Engineer: The target is a plasmid stabilization system protein from Cytophagales, possibly just one domain of it, and the binder is an 81-residue minibinder.

Target sequence: MQYHFEVKEEAADEISDAFTWYEGQKEGLGVEFVNLLEGYFNRITENPLLYPIGSGEERVAVLKRFPYKVVYGIEKETIVVYAVFHTSRNPEDLER

Starting binder: MLNEIIEEFLKRLERTGGFTARVLVAFLKTELKKPEGEDIARRLRQLRAMIKHFKEKNPDFSSDFDELEEKLEELYRRLKR

The two are predicted to dock like this:
């Protein structure tokens, strides 16, 4: 059975910001980031329980090669990506 | 205009499933929030890179986007001066 996959607006903004940042550093690097990130999304879709619970019911996948983590959960038959945080960035920046 | 092209991409993507489409939709929606005119050449270059990535992951839909890519390329050329 295949899960539906959703990305919350806040996580979408974070992915876009990361892409923009990496492309500004080196042409093509943002695409590498997105490609790696999508690999994690694929693995999560195949096995939503693969990554450990970080807080409450939310699960956390820590990316290799890029200092980011994916926070997601399972809502019925939908995988919901809540956030894509830079690991050296303070999560409190999202509170503003 | 760039915003019209972005909106056409979003419309085409509503028929496309999978997480690659969701990432592109997210990127496109974020681009629509930005003020027009600022750093437009960089924004166009980055948008082209994302669309190319999407087409490589979704070859069954790549021809649906060719027209929109040509519009982006034409706009990009006009802005490079």
């Amino acid at each position: 059975m295949q899960y539906h996959f959703e990305v919350k607006e806040e996580a979408a903004d974070e992915i876009s910001d990361a892409f923009t940042w990496y492309e500004g550093q080196k042409e093509g690097l943002g695409v590498e980031f997105v490609n790696l990130l999508e690999g994690y999304f694929n693995r999560i879709t195949e096995n939503p329980l693969l990554y450990p619970i970080g807080s409450g019911e939310e699960r956390v996948a820590v990316l290799k090669r890029f200092p980011y983590k994916v926070v997601y959960g399972i809502e019925k038959e939908t995988i919901v990506v809540y956030a894509v945080f830079h690991t050296s960035r303070n999560p409190e920046d999202l509170e503003r | 205009m760039l915003n019209e092209i972005i909106e056409e991409f979003l419309k085409r993507l509503e028929r496309t499933g999978g997480f690659t489409a969701r990432v592109l939709v997210a990127f496109l929606k974020t681009e629509l929030k930005k003020p027009e005119g600022e750093d437009i050449a960089r924004r166009l270059r980055q948008l082209r890179a994302m669309i190319k990535h999407f087409k490589e992951k979704n070859p069954d839909f790549s021809s649906d986007f060719d027209e929109l890519e040509e519009k982006l390329e034409e706009l990009y050329r006009r802005l490079k001066r």

Where does it sit?

Analyst: Binder helices 2 and 3 cover a hydrophobic patch that includes target F5, A12, F19 and F41, bordered by polar target residues such as E9, D13, S16, N35 and E38. All structures and outcomes here are predictions, with no measured affinity behind them.

Engineer: What does R22F in the binder do?

Analyst: Predicted affinity stays about level. Binder R22 only grazes target F5 and V7, whereas phenylalanine rests against target F5 and F41. An aromatic ring suits those neighbors, but binder T20 loses touch with target E38, and there is no net benefit. The starting design remains the current lead.

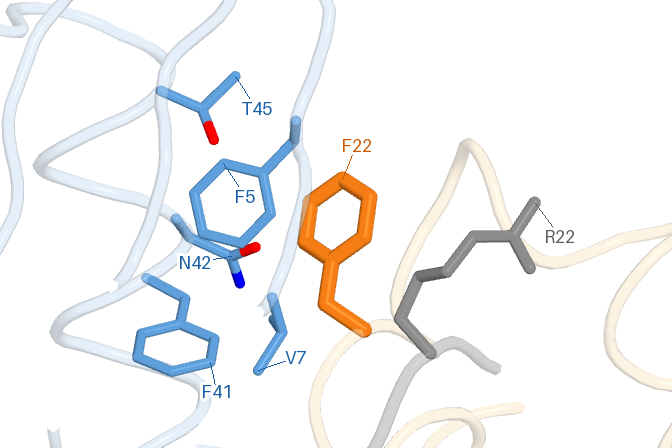
R22F near target F5, V7 and F41, with the old side chain gray, the new one orange and target residues blue. The close-ups each come from a single predicted structure, whose polar contacts are dashed; the text counts only contacts that most of the models share.

Engineer: And T20S, R22I and A49V together?

Analyst: That mutant ranks better and becomes the current lead. Binder I22 settles against target F5, and V49 against target F19, where the old residues made only glancing contact. The smaller S20 eases away from target E38, which gains a salt bridge to binder K57. Closer hydrophobic packing may help, though no swap can be credited alone.

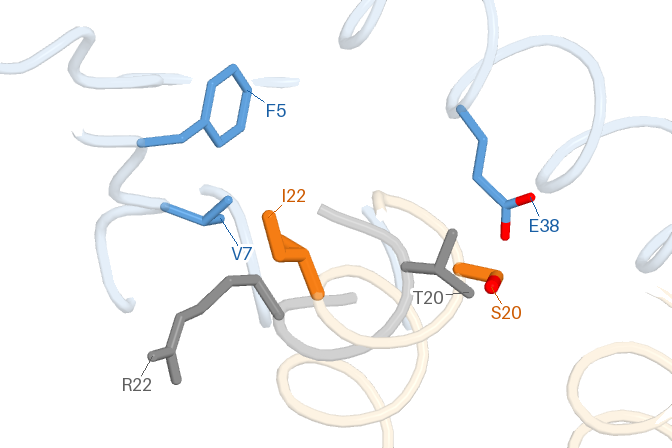
R22I and T20S with target F5, V7 and E38.

Engineer: What about H53K?

Analyst: Computed binding goes down, so histidine stays. Binder H53 lies across target V31, V34, N35 and E38 and hydrogen-bonds to E38. Lysine forms a salt bridge with E38, but neither it nor binder F19 packs against that residue any longer. Perhaps a compact ring fits better than a flexible charged chain.

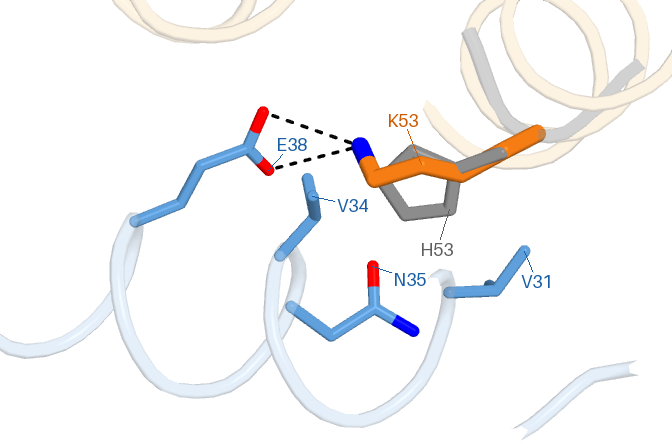
H53K among target V31, V34, N35 and E38.

Engineer: How does F27Y fare?

Analyst: Predicted affinity rises, and Y27 joins the current lead. Both rings lie against target S16 and F19, with no new hydrogen bond appearing. A hydroxyl may suit this partly polar spot, but the contacts don't explain the gain.

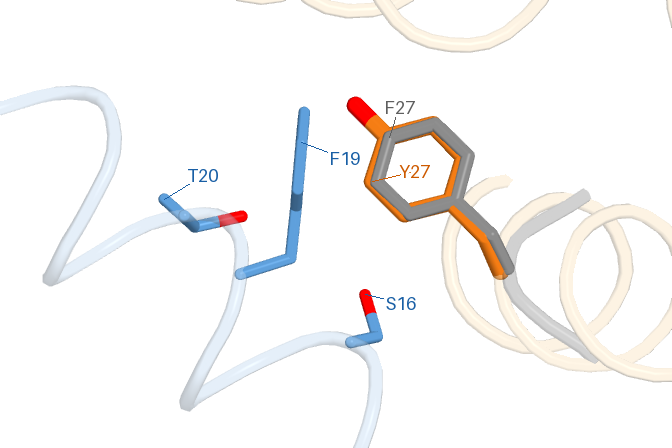
F27Y beside target S16, F19 and T20.

Engineer: Suppose the binder takes F19G and V25R.

Analyst: The pair ranks better, and both carry forward. Binder F19 was touching target F5, E38, F41, N42 and T45; glycine gives that up and hydrogen-bonds to target N42 through its backbone. Position 25 stays off the target either way. Elsewhere, binder S20 meets target E38, V23 reaches target L37, and E31 hydrogen-bonds to target S16, while binder Q46 leaves target E23. Removing the ring may let the helix seat differently, but R25 could also contribute.

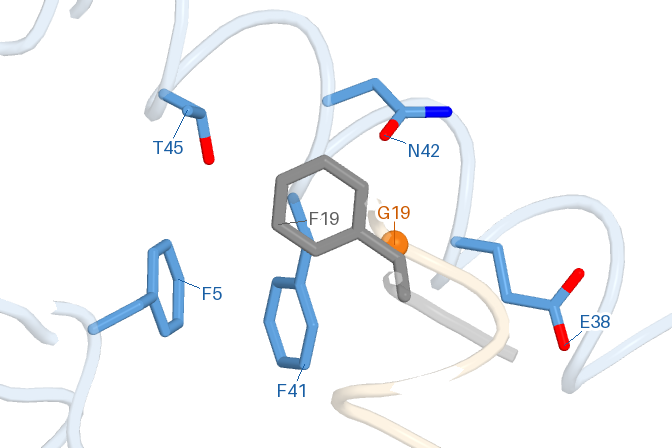
F19G facing target F5, E38, F41, N42 and T45.

Engineer: Does R15D matter?

Analyst: Computed binding hardly moves, and the swap is left behind. This binder loop position has no lasting contact with the target as either residue, which may be why reversing its charge goes unnoticed.

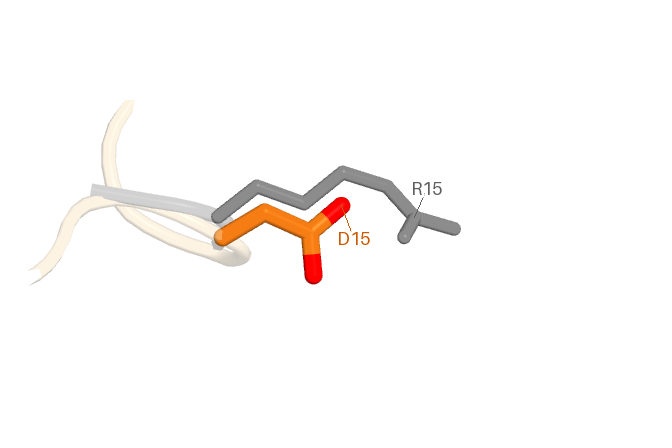
R15D, with no target residue close enough to draw.

Engineer: What happens with K33R?

Analyst: It ranks about the same, so the current lead keeps lysine. Either side chain leans on target E9 and forms salt bridges with target E9 and D13. This acidic edge appears to accept both long, positive residues.

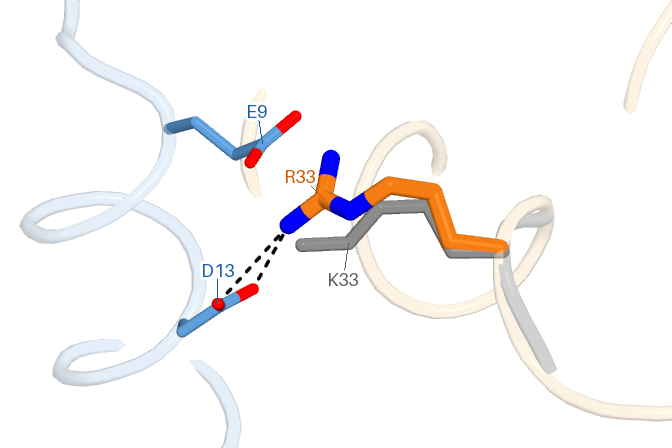
K33R next to target E9 and D13.

Engineer: Now combine G17K, T30S, K33R and Q46N.

Analyst: Predicted affinity increases, making this mutant the current lead. Binder K17 brushes target Q2, where glycine had no partner. S30 keeps the hydrogen bond to target D13 and nestles against target A12, giving up threonine's backbone bonds and its packing on target D13 and S16. R33 keeps the D13 salt bridge and now bonds to the backbone of target E9. The shorter N46 holds target F19 but releases target T20, and binder K34 gains a hydrogen bond to target S16. K33R alone was neutral, so the gain probably involves the other swaps.

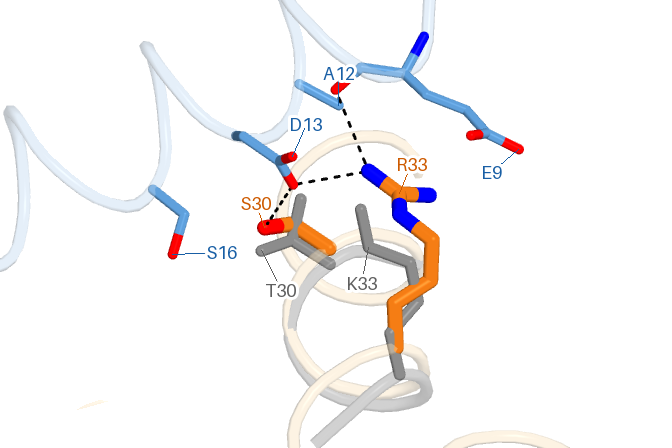
T30S and K33R with target E9, A12, D13 and S16.

Engineer: What comes of L10A, L13I, E31Q and V49A?

Analyst: There is no real change in predicted affinity, and none is kept. Binder positions 10 and 13 are off the interface. Q31 hydrogen-bonds to target S16 just as glutamate did, suggesting that the charge is dispensable. A49 only skims target F19, which valine pressed against, and binder K34 trades target S16 for a salt bridge with target D17. These changes may be minor or may offset each other.

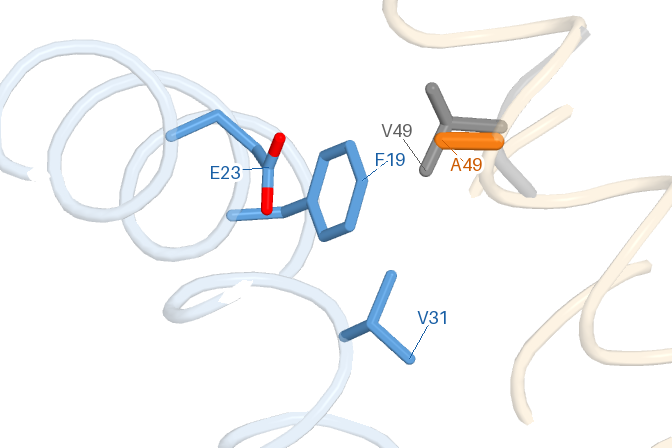
V49A near target F19, E23 and V31.

Engineer: How about S20A, A26Q, R33N and M50Q?

Analyst: Computed binding goes down sharply, and the current lead stands. Binder A20 still touches target E38. Q26, however, puts a larger, polar group against hydrophobic target V7 and A12, where alanine sat. N33 hydrogen-bonds to target E9 but loses the salt bridge to D13, and Q50 keeps target F19 but loses V34. Binder K34 also lets go of target S16. Lost charge pairing and poorer hydrophobic fit are both plausible causes.

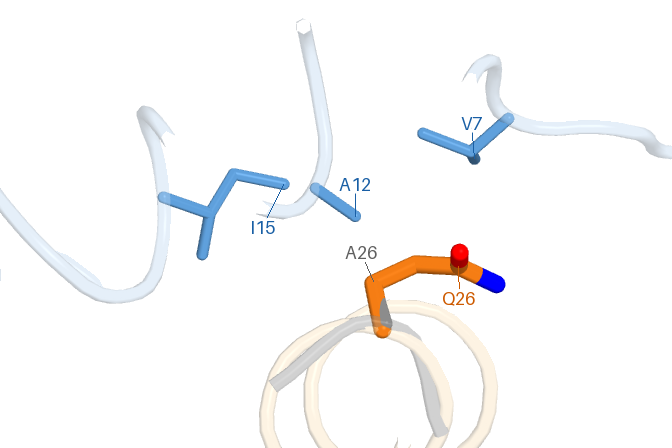
A26Q facing target V7, A12 and I15.

Engineer: And K29E?

Analyst: The ranking is essentially unchanged, so K29 stays. Although it belongs to binder helix 2, neither lysine nor glutamate engages the target consistently, which would explain the indifference to charge.

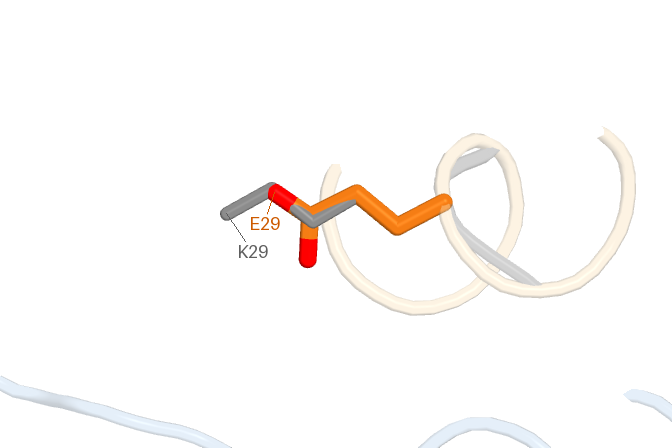
K29E, with no target residue near enough to show.

Engineer: What do A26K and S30P do?

Analyst: This mutant ranks far worse and is dropped. Binder A26 was tucked against target V7 and A12, with S30 touching target A12 and bonding to D13. The mutant has no reliable predicted placement, so its contacts can't be read. Lysine could force bulk and charge into a hydrophobic spot, and proline, lacking a backbone NH, could disrupt the helix.

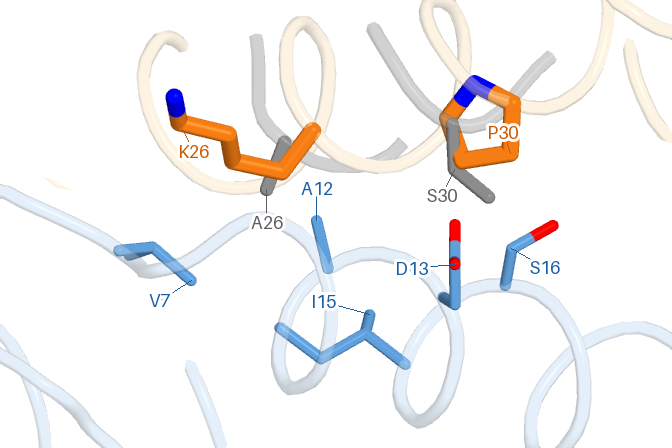
A26K and S30P with target V7, A12, D13, I15 and S16.

Engineer: Take I22L, A26F, Y27H and R33K.

Analyst: Predicted affinity falls steeply, and none carries forward. Binder L22 retains target F5 and F41, while F26 extends beyond alanine's partners to target F5, I15 and F41. H27 stays on target F19 and hydrogen-bonds to target S16, and K33 pairs with target E9 and D13. Yet binder E31 and K34 both lose their bonds to target S16, and binder R42 leaves target T20. The large F26 may prop the helix away despite its extra contacts, though giving up Y27 could also cost.

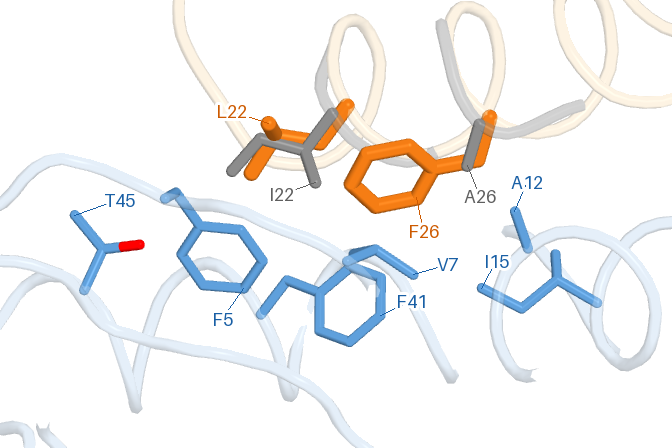
A26F and I22L among target F5, V7, A12, I15, F41 and T45.

Engineer: What about A41L with R77Q?

Analyst: Computed binding goes up, and both enter the current lead. Neither binder position, in helices 3 and 4 respectively, holds a contact with the target before or after, and binder R42 loses its contact with target T20. The interface doesn't account for this result; an effect on the binder's own fold is one possibility.

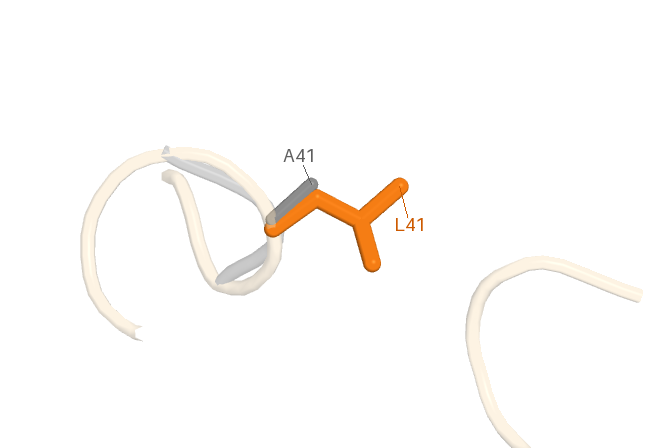
A41L, with no target residue within drawing range.

Engineer: And N3H with R81Q?

Analyst: They leave the ranking about where it is and aren't adopted. These positions lie at the binder's two ends, where neither the old nor the new residues engage the target.

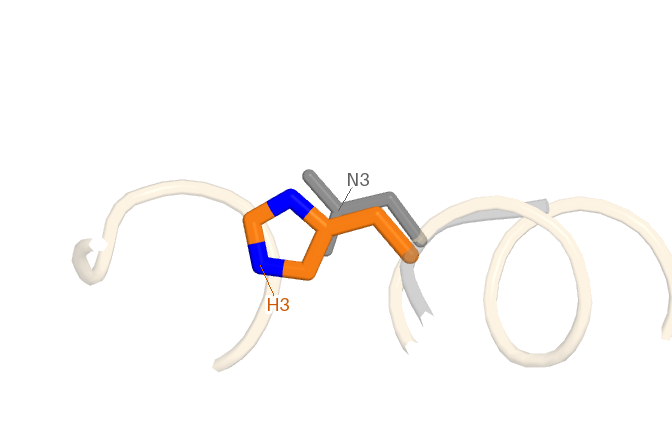
N3H, with no target residue close enough to appear.

Engineer: What is the effect of L24A and K34I?

Analyst: Predicted affinity holds roughly steady, so the current lead is retained. Binder position 24 is off the interface with either residue. Isoleucine can't supply the hydrogen bond that binder K34 made to target S16, while binder R42 regains target T20. That bond seems expendable, or its loss is offset.

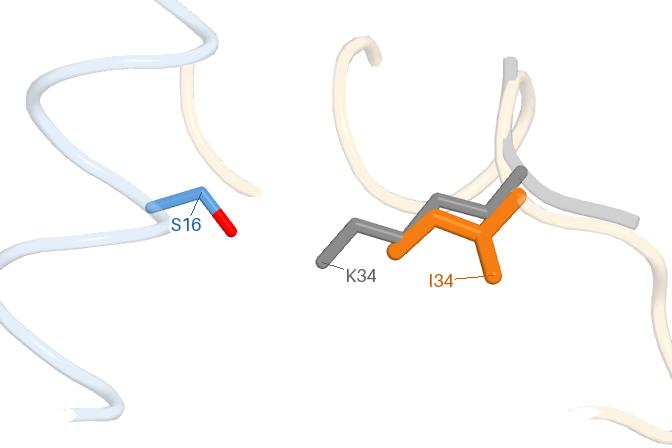
K34I beside target S16.

Engineer: Which design comes out best overall?

Analyst: The one carrying G17K, F19G, T20S, R22I, V25R, F27Y, T30S, K33R, A41L, Q46N, A49V and R77Q. It ranks far better than the start, and its interface is predicted with confidence.

Final binder: MLNEIIEEFLKRLERTKGGSAIVLRAYLKSELRKPEGEDILRRLRNLRVMIKHFKEKNPDFSSDFDELEEKLEELYQRLKR

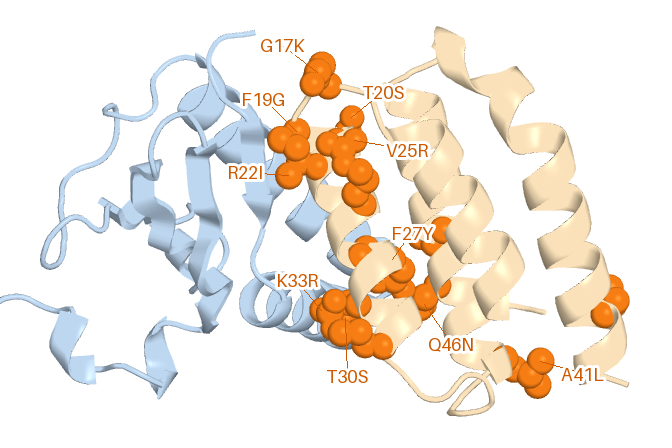
The whole final complex, with the target pale blue, the binder pale orange and side chains that differ from the start as orange spheres.

Engineer: So what does this target want from a binder?

Analyst: The predictions favor a close hydrophobic fit with polar partners around it. On binder helix 2, I22 covers target F5 and F41, and V23 meets target V34, L37, E38 and F41. Small A26 fits against target V7 and A12, and tyrosine is preferred to phenylalanine at 27, over target S16 and F19. From binder helix 3, N46, V49 and M50 also gather around target F19.

At the edges, the favored design has binder G19 bonding through its backbone to target N42, small polar S30 bonding to target D13, and a long positive residue at 33 for target E9 and D13. Binder H53 and K57 engage target N35 and E38.

The predictions argue against lysine at binder position 53. They also counsel against larger residues at 26, proline at 30, and trading R33 and M50 for neutral polar residues, although those swaps appear only in combinations. Added contacts alone are a poor guide to predicted affinity here.